Designing a nanobody against a plasmid stabilization protein

The target is a plasmid stabilization protein from unclassified Candidatus Peregrinibacteria, possibly a single domain of it: MTDKIQKFFDSQDEKTKARLKKKLEDVEDNPFYGRNIKRMAGYGKNVYRLRVGDIRIIYLVNSNRSIEILDVDYRGNIY

The starting nanobody, numbered sequentially along its chain, is: QVQLQESGGGLVQAGGSLRLSCAASGRSSRIAAVGWFRQAPGKEREFVAAIILILTITKYVDSVKGRFTISRDNSKNTVYLEMNSLKPEDTAVYYCGARSFYSLQLSSSEDYRYWGQGTQVTVSS

Computed backbone of the complex, before any changes:
């Protein structure tokens, strides 16, 4: 019933969820720049990757600056 | 398409409690956030509370903090709004909305694509 993205987040322990929450808040404030943010040229306009430890989140920045999570997984399992 | 159904509204005296439910059906696996909004006659629809499902991130309008609690039940594909210490100013039609976007900006009704039909909450003094 839950998609891949939801399953991935649901599988994380509470410490990791808190860290992910904080990093996503930081992205909402500045979705385009940061040491853990990389533009994913070749994946389409306004697509970025957020790095949180071993976790990689691929997201799209919408015109209202909201983000749409396109994929999430551990490094090596994503791209 | 996602379909939403609110329930749990009714008439209650001030100081009382109600629990609203927002049940999702259809393609509910694409829901990233659910928000509760309310609208009194002659007024604009206003934000009440919302939850981002992937991390259980919640936000509330200040006037309901400490009185209302939003939560989810993944096994029933349902989001709840527990309303305690109700006041006459809480009287409104309550709507749940859903969207597929993962965003911490939860209070804009324009970002919610799917809506229920509403449930009336009336708080008498």
């Amino acid at each position: 019933m839950t998609d891949k993205i939801q399953k991935f987040f649901d599988s994380q322990d509470e410490k990791t969820k808190a860290r992910l929450k904080k990093k996503l808040e930081d992205v909402e404030d500045n979705p385009f720049y940061g040491r853990n943010i990389k533009r994913m040229a070749g994946y389409g306009k306004n697509v970025y990757r957020l790095r949180v430890g071993d976790i990689r989140i691929i997201y799209l920045v919408n015109s209202n600056r909201s983000i749409e999570i396109l994929d999430v997984d551990y490094r090596g399992n994503i791209y | 398409q996602v379909q939403l159904q609110e329930s749990g509204g009714g008439l209650v005296q001030a100081g009382g409690s109600l629990r609203l439910s927002c049940a999702a059906s259809g393609r509910s696996s694409r829901i990233a956030a659910v928000g509760w909004f309310r609208q009194a006659p002659g007024k604009e629809r206003e934000f009440v509370a919302a939850i981002i499902l992937i991390l259980t991130i919640t936000k509330y309008v200040d006037s309901v903090k400490g009185r209302f609690t939003i939560s989810r039940d993944n096994s029933k594909n349902t989001v709840y709004l527990e309303m305690n210490s109700l006041k006459p100013e809480d009287t409104a039609v309550y709507y749940c909305g859903a969207r597929s976007f993962y965003s911490l900006q939860l209070s804009s009704s324009e970002d919610y694509r799917y809506w229920g039909q509403g449930t009336q909450v009336t708080v008498s003094s």

All structures and effects described here come from computation, not from experiment.

1. Problem: What does Leu55Met do in the nanobody's CDR2? Solution: It is predicted to weaken binding. Leu55 rests against the target's helical residues Phe9, Lys17 and Leu20, whereas the mutant cannot be placed reliably. Methionine is also hydrophobic, so leucine's compact, branched shape may matter. The starting design remains the current lead.

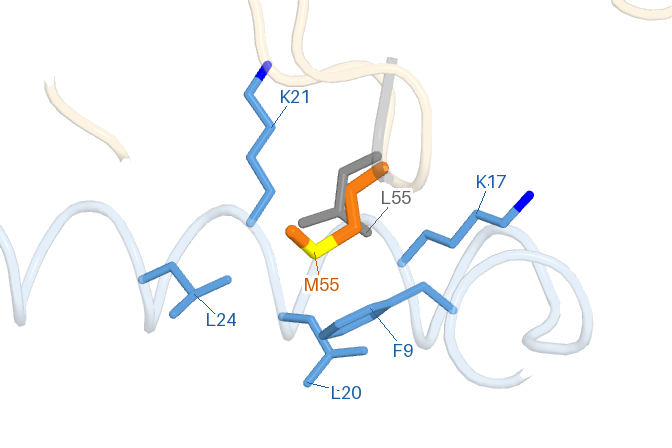
Leu55Met near target Phe9, Lys17 and Leu20, with the old side chain gray, the new one orange and target residues blue. The close-ups each come from a single predicted structure, whose polar contacts are dashed; the discussion ignores those that don't recur across predictions.

2. Problem: How do Ser29Arg in CDR1 and Ser103Thr in CDR3 fare together? Solution: Predicted binding is about unchanged, and neither is kept. Arg29 makes no lasting contact, while Thr103 leans on target Glu68. The nanobody's Arg30 gains a salt bridge to target Asp3, and its Tyr102 a hydrogen bond to target Gln6, without net benefit.

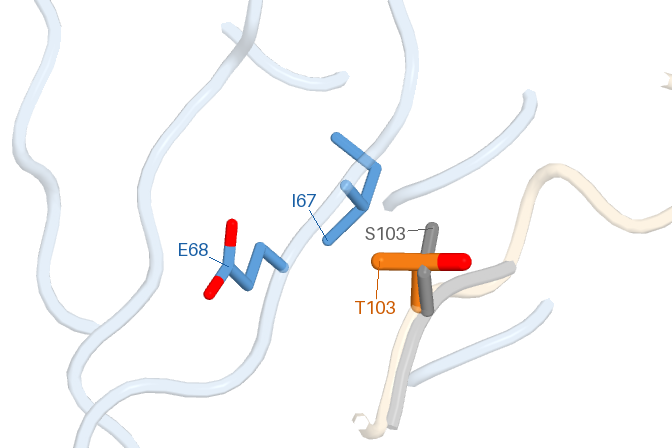
Ser103Thr beside target Ile67 and Glu68, with the old binder laid onto the new pose.

3. Problem: What follows from Leu53Phe in CDR2 with Gln105Asn in CDR3? Solution: The mutant outperforms by a wide margin in silico and becomes the current lead. Both positions only graze the target, before and after. However, the nanobody's Tyr102 gains packing against target Asp3 and a backbone hydrogen bond with Ile69, in a target strand. CDR3 may be seated better, though neither mutation can be credited alone.

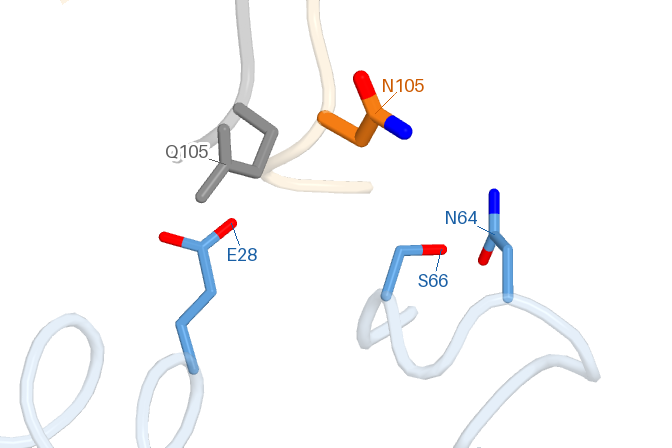
Gln105Asn beside target Glu28, Asn64 and Ser66.

4. Problem: What is the effect of Tyr102Ser in CDR3? Solution: It is predicted to diminish binding sharply and is dropped. Tyr102 hydrogen-bonds to target Asp3, lies against Asp3 and Ile5, and pairs its backbone with Ile69. Serine yields no dependable pose, suggesting that a hydroxyl needs the ring's reach and surface here.

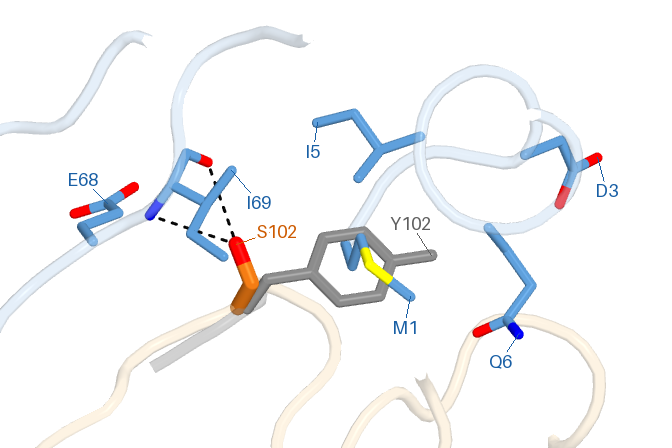
Tyr102Ser among target Asp3, Ile5 and Ile69.

5. Problem: And Tyr102Lys? Solution: This is a far poorer predicted binder, with no trustworthy placement, so tyrosine stays. Lysine could in principle pair with target Asp3, but a flexible, charged chain probably cannot replace a flat ring against target Ile5.

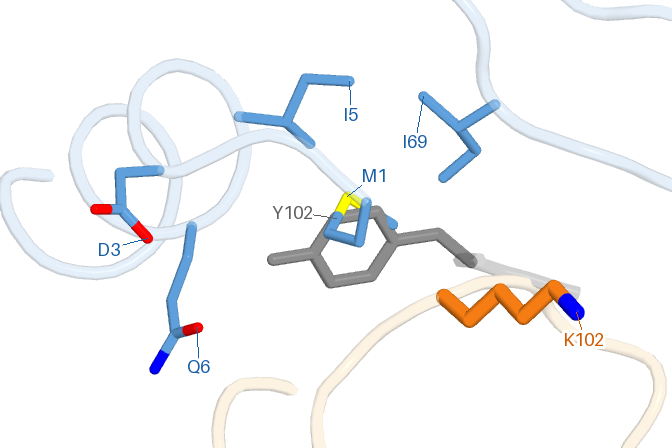
Tyr102Lys near target Asp3, Ile5 and Ile69.

6. Problem: What does Thr56Asp do in CDR2? Solution: It is predicted to strengthen binding and joins the current lead. Either residue merely brushes target Lys21, so charge attraction is plausible but unproven. Nearby, the nanobody's Phe53 gains a backbone hydrogen bond to target Gln6. Its Ser103 takes over from Phe101 in packing against target Glu68, but loses a hydrogen bond to the target's Ile67 backbone.

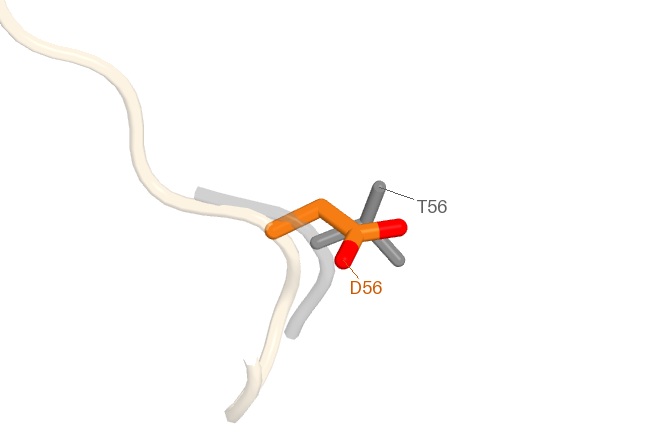
Thr56Asp, with no target residue close enough to draw.

7. Problem: How does CDR3 respond to Ser103Asn, Leu104Lys and Asn105Met? Solution: The mutant underperforms badly in silico and is set aside, its pose uncertain. The original residues line the target strand from Ser66 to Glu68, with Leu104 contacting target Glu28 and Ile67 and bonding backbone to backbone with the latter. Placing a charge against Ile67 could be costly, but that mutation is not isolated.

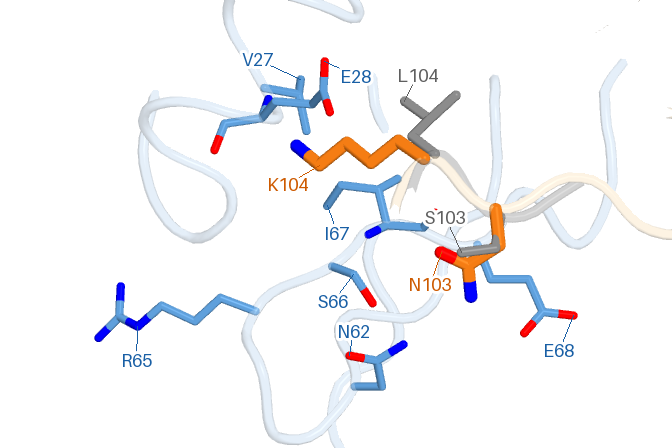
Leu104Lys and Ser103Asn, laid onto the earlier pose, near target Glu28, Ile67 and Glu68.

8. Problem: What about Asp56His and Ile57Val in CDR2, with Tyr102Glu? Solution: They are predicted to weaken binding greatly, leaving no credible pose, and are discarded. Valine shortens the side chain resting on target Lys21, histidine removes a negative charge near it, and glutamate puts an acid near target Asp3. Any of these could contribute.

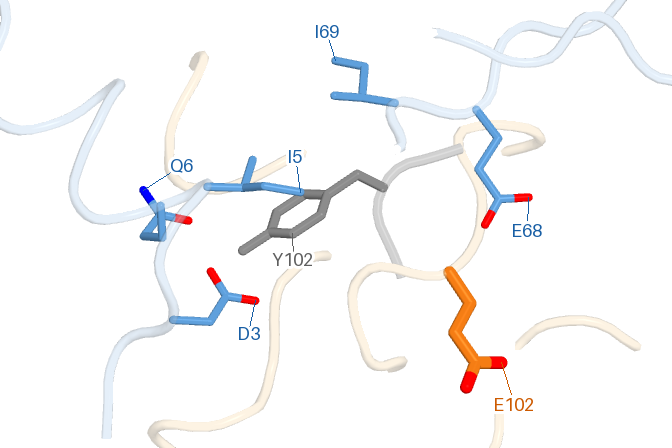
Tyr102Glu, laid onto the earlier pose, near target Asp3, Ile5 and Ile69.

9. Problem: What happens with Phe101Leu in CDR3? Solution: Predicted binding holds roughly level, and the current lead stays. Both side chains only skim target Glu68, so an aromatic ring appears dispensable here.

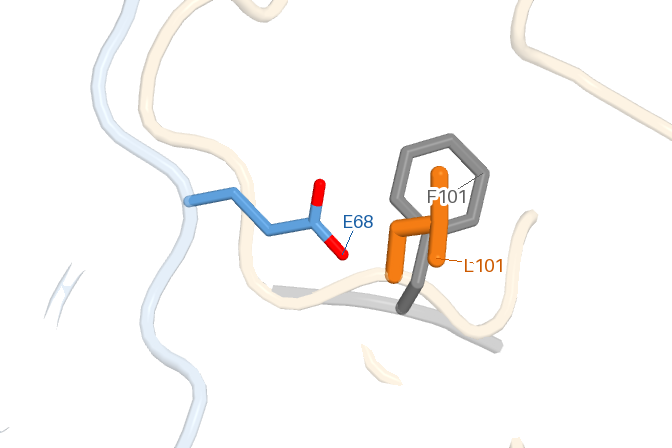
Phe101Leu beside target Glu68.

10. Problem: How do Ser108Thr and Ser109Glu fare, further along CDR3? Solution: The mutant performs about equally in silico and is not adopted. Neither position holds a steady contact before or after, and the nanobody's Ser103 loses its packing against target Glu68 at no evident cost.

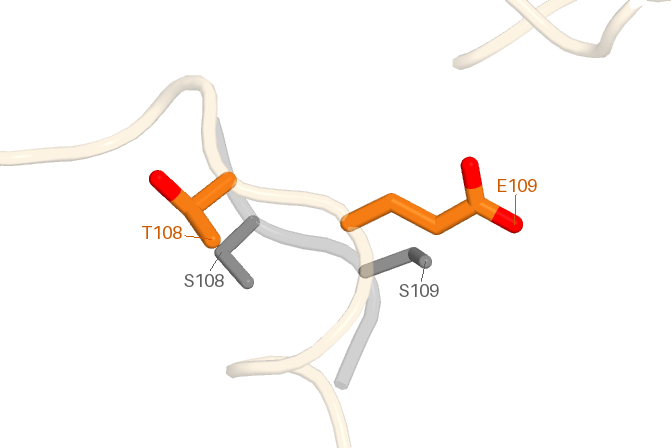
Ser108Thr and Ser109Glu, with no target residue near enough to show.

11. Problem: What comes of Arg30Ser, Ile54Phe and Leu104Lys, one in each CDR? Solution: The result is a much poorer predicted binder, without a reliable pose, and is not kept. Serine cannot reproduce Arg30's salt bridge to target Asp3. Phenylalanine may crowd the space Ile54 fills among target Gln6, Phe9 and Ile69, and lysine again replaces the leucine against target Ile67.

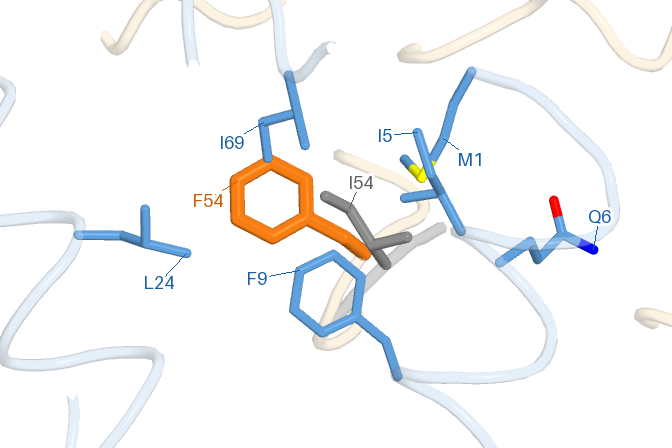
Ile54Phe among target Gln6, Phe9 and Ile69.

12. Problem: What do Phe53Asn, Tyr102Phe and Leu104Phe do together? Solution: They are predicted to diminish binding greatly and are dropped. Asn53 retains the backbone hydrogen bond to target Gln6. Phe102, however, loses tyrosine's contact with target Ile5 and backbone bond with Ile69, while Phe104 keeps target Glu28 but loses Ile67. The nanobody's Asn105 also leaves target Ser66. CDR3 seems to peel off the strand, so backbone bonds may depend on side-chain fit.

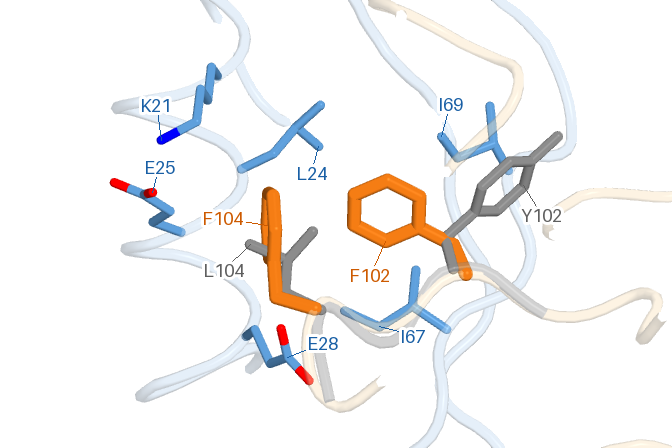
Tyr102Phe and Leu104Phe near target Glu28, Ile67 and Ile69, with the old binder laid onto the new pose.

13. Problem: How do the amide substitutions Arg30Gln, Leu55Asn and Leu104Gln fare? Solution: The mutant underperforms severely in silico, finds no convincing pose and is discarded. Gln30 lacks the charge to pair with target Asp3, and polar amides probably suit neither the target's Phe9 and Leu20, where Leu55 sits, nor its Ile67, where Leu104 sits.

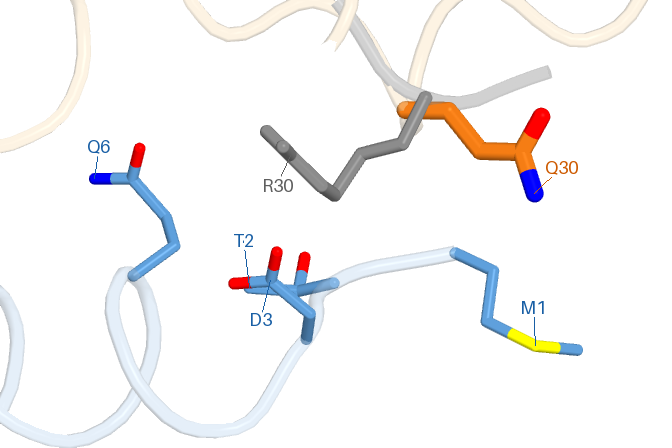
Arg30Gln, laid onto the earlier pose, near target Thr2 and Asp3.

14. Problem: What follows from Leu55Ile, Tyr102Leu and Asn105Phe? Solution: Binding is predicted to weaken drastically, and the current lead stands. No placement is dependable. Isoleucine shifts the branch point facing target Phe9 and Leu20, leucine removes the ring against target Ile5, and phenylalanine adds bulk by target Ser66. Hydrophobicity alone appears insufficient.

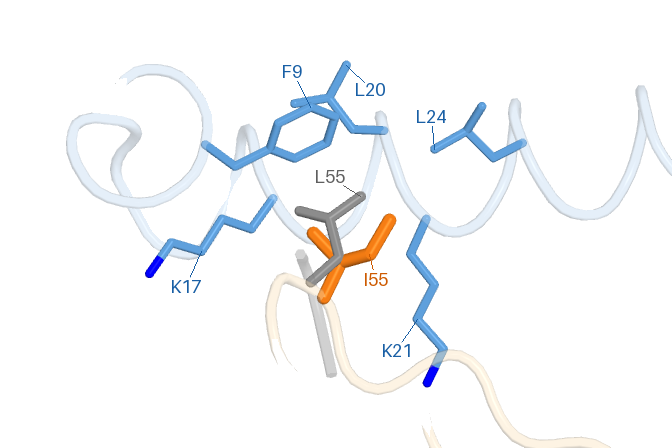
Leu55Ile near target Phe9, Lys17, Leu20 and Lys21.

15. Problem: What is the effect of Asp56Ser with Ser103Glu? Solution: The mutant is a poorer predicted binder and is not retained. Glu103 keeps contact with target Glu68 and adds hydrogen bonds to target Asn62 and Ser66, while the nanobody's Asn105 trades packing on Ser66 for a backbone hydrogen bond. Ser56 still just grazes target Lys21, but the nanobody's Phe53 loses its bond to target Gln6. That loss, or repulsion from Glu68, may outweigh the new bonds.

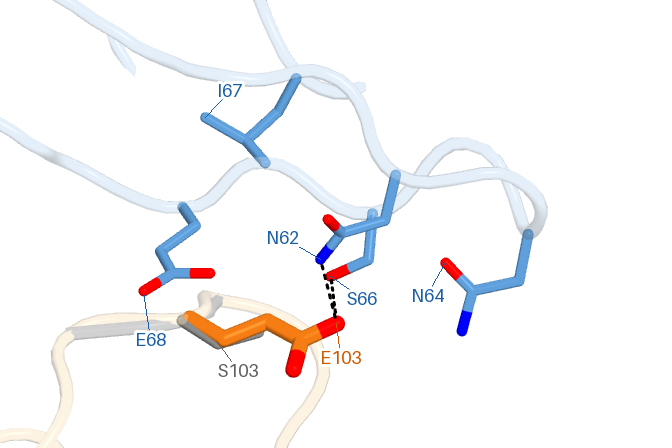
Ser103Glu near target Asn62, Ser66 and Glu68.

16. Problem: What about Leu55Tyr with Tyr102Gly? Solution: The pair is predicted to diminish binding steeply, with no settled pose, and is dropped. Tyrosine may be too bulky for leucine's place by target Phe9 and Leu20, while glycine offers target Ile5 no side chain and may loosen the backbone paired with target Ile69.

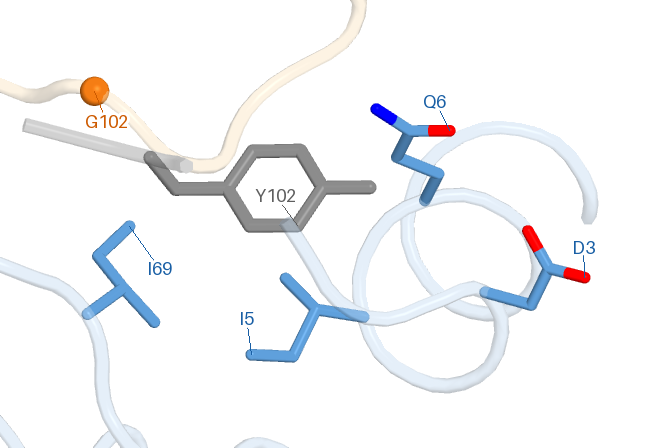
Tyr102Gly near target Asp3, Ile5 and Ile69.

17. Problem: What results from Arg30Leu, Ile54Leu and Leu55Ile? Solution: This mutant underperforms heavily in silico and is set aside, its placement unresolved. Swapping the CDR2 isomers preserves size but changes the shape presented to target Phe9. Since Leu30 also gives up the salt bridge to target Asp3, shape cannot be blamed alone.

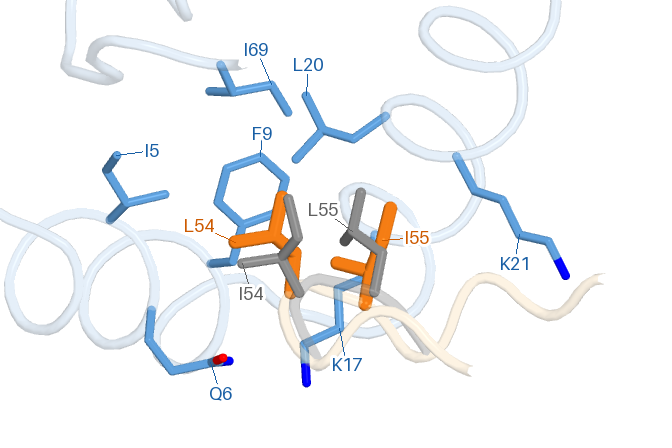
Leu55Ile and Ile54Leu near target Gln6, Phe9, Leu20 and Ile69.

18. Problem: How do Ile54Gln, Leu55Trp and Tyr102Met fare? Solution: They give a far poorer predicted binder that lacks a credible pose, and none is kept. Glutamine brings polarity to target Phe9 and Ile69, tryptophan brings bulk to target Leu20, and methionine removes the ring by target Ile5. All three plausibly disturb the fit.

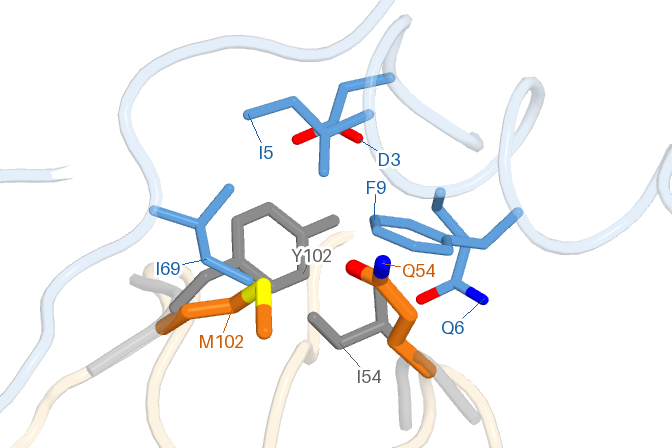
Tyr102Met and Ile54Gln, laid onto the earlier pose, near target Ile5, Phe9 and Ile69.

19. Problem: What do Ile52Leu and Thr58Ala in CDR2 do with Ser107Ala in CDR3? Solution: They are predicted to boost binding, and the mutant becomes the current lead. None of these positions steadily contacts the target, before or after, but the nanobody's Ser103 regains its hydrogen bond to the target's Ile67 backbone. An indirect effect on loop shape is possible; the contacts do not reveal which mutation is responsible.

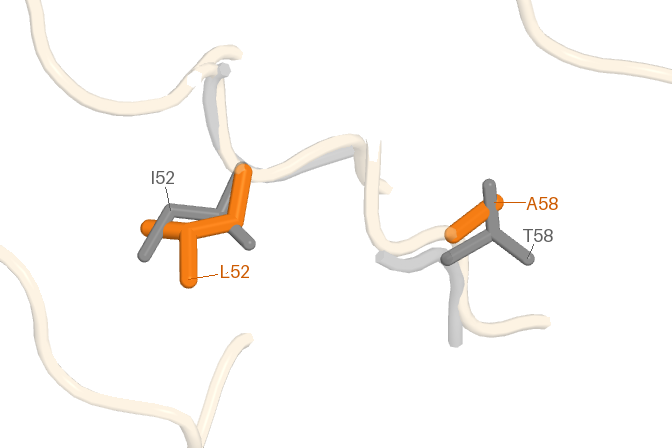
Ile52Leu and Thr58Ala, with no target residue within drawing range.

The best design overall carries Ile52Leu, Leu53Phe, Thr56Asp, Thr58Ala, Gln105Asn and Ser107Ala. It is a far better predicted binder than the start and has a confidently modelled interface: QVQLQESGGGLVQAGGSLRLSCAASGRSSRIAAVGWFRQAPGKEREFVAAILFILDIAKYVDSVKGRFTISRDNSKNTVYLEMNSLKPEDTAVYYCGARSFYSLNLASSEDYRYWGQGTQVTVSS

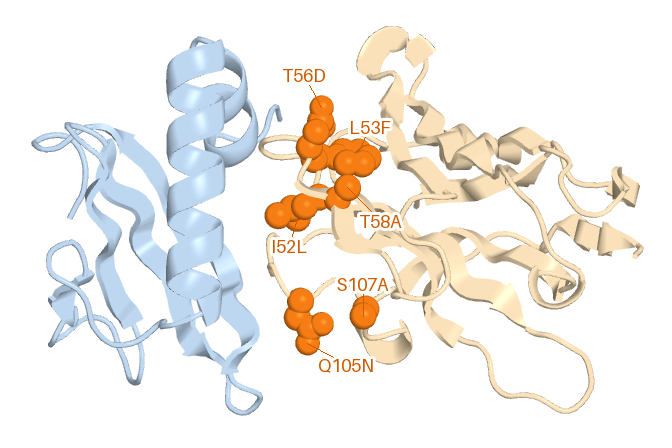
The final complex, with the target pale blue, the nanobody pale orange and side chains that differ from the start as orange spheres.

What does this target want? Against its helices, the predictions favor branched hydrophobic side chains in CDR2: Ile54 by target Phe9 and Ile69, Leu55 by target Phe9 and Leu20, and Ile57 by target Lys21. They also favor aspartate at nanobody position 56. Polar contacts flank this patch, from the nanobody's Phe53 backbone to target Gln6 and from its Lys59, through a salt bridge, to target Glu28.

Along the target's strand, the predictions favor CDR3 with tyrosine at 102, covering target Asp3 and Ile5, a small hydroxyl side chain at 103, and leucine at 104. These residues hydrogen-bond to the target backbone at Ile67 and Ile69, while the nanobody's Asn105 rests against target Ser66.

The predictions argue against replacing the nanobody's Leu55 or Tyr102 and, less directly, its Ile54 or Leu104, which change only alongside other mutations. Nanobody positions 101, 108 and 109 tolerate the substitutions tried. Every predicted gain comes from residues with little or no direct contact, so the computations favor preserving the anchors and adjusting their neighbours.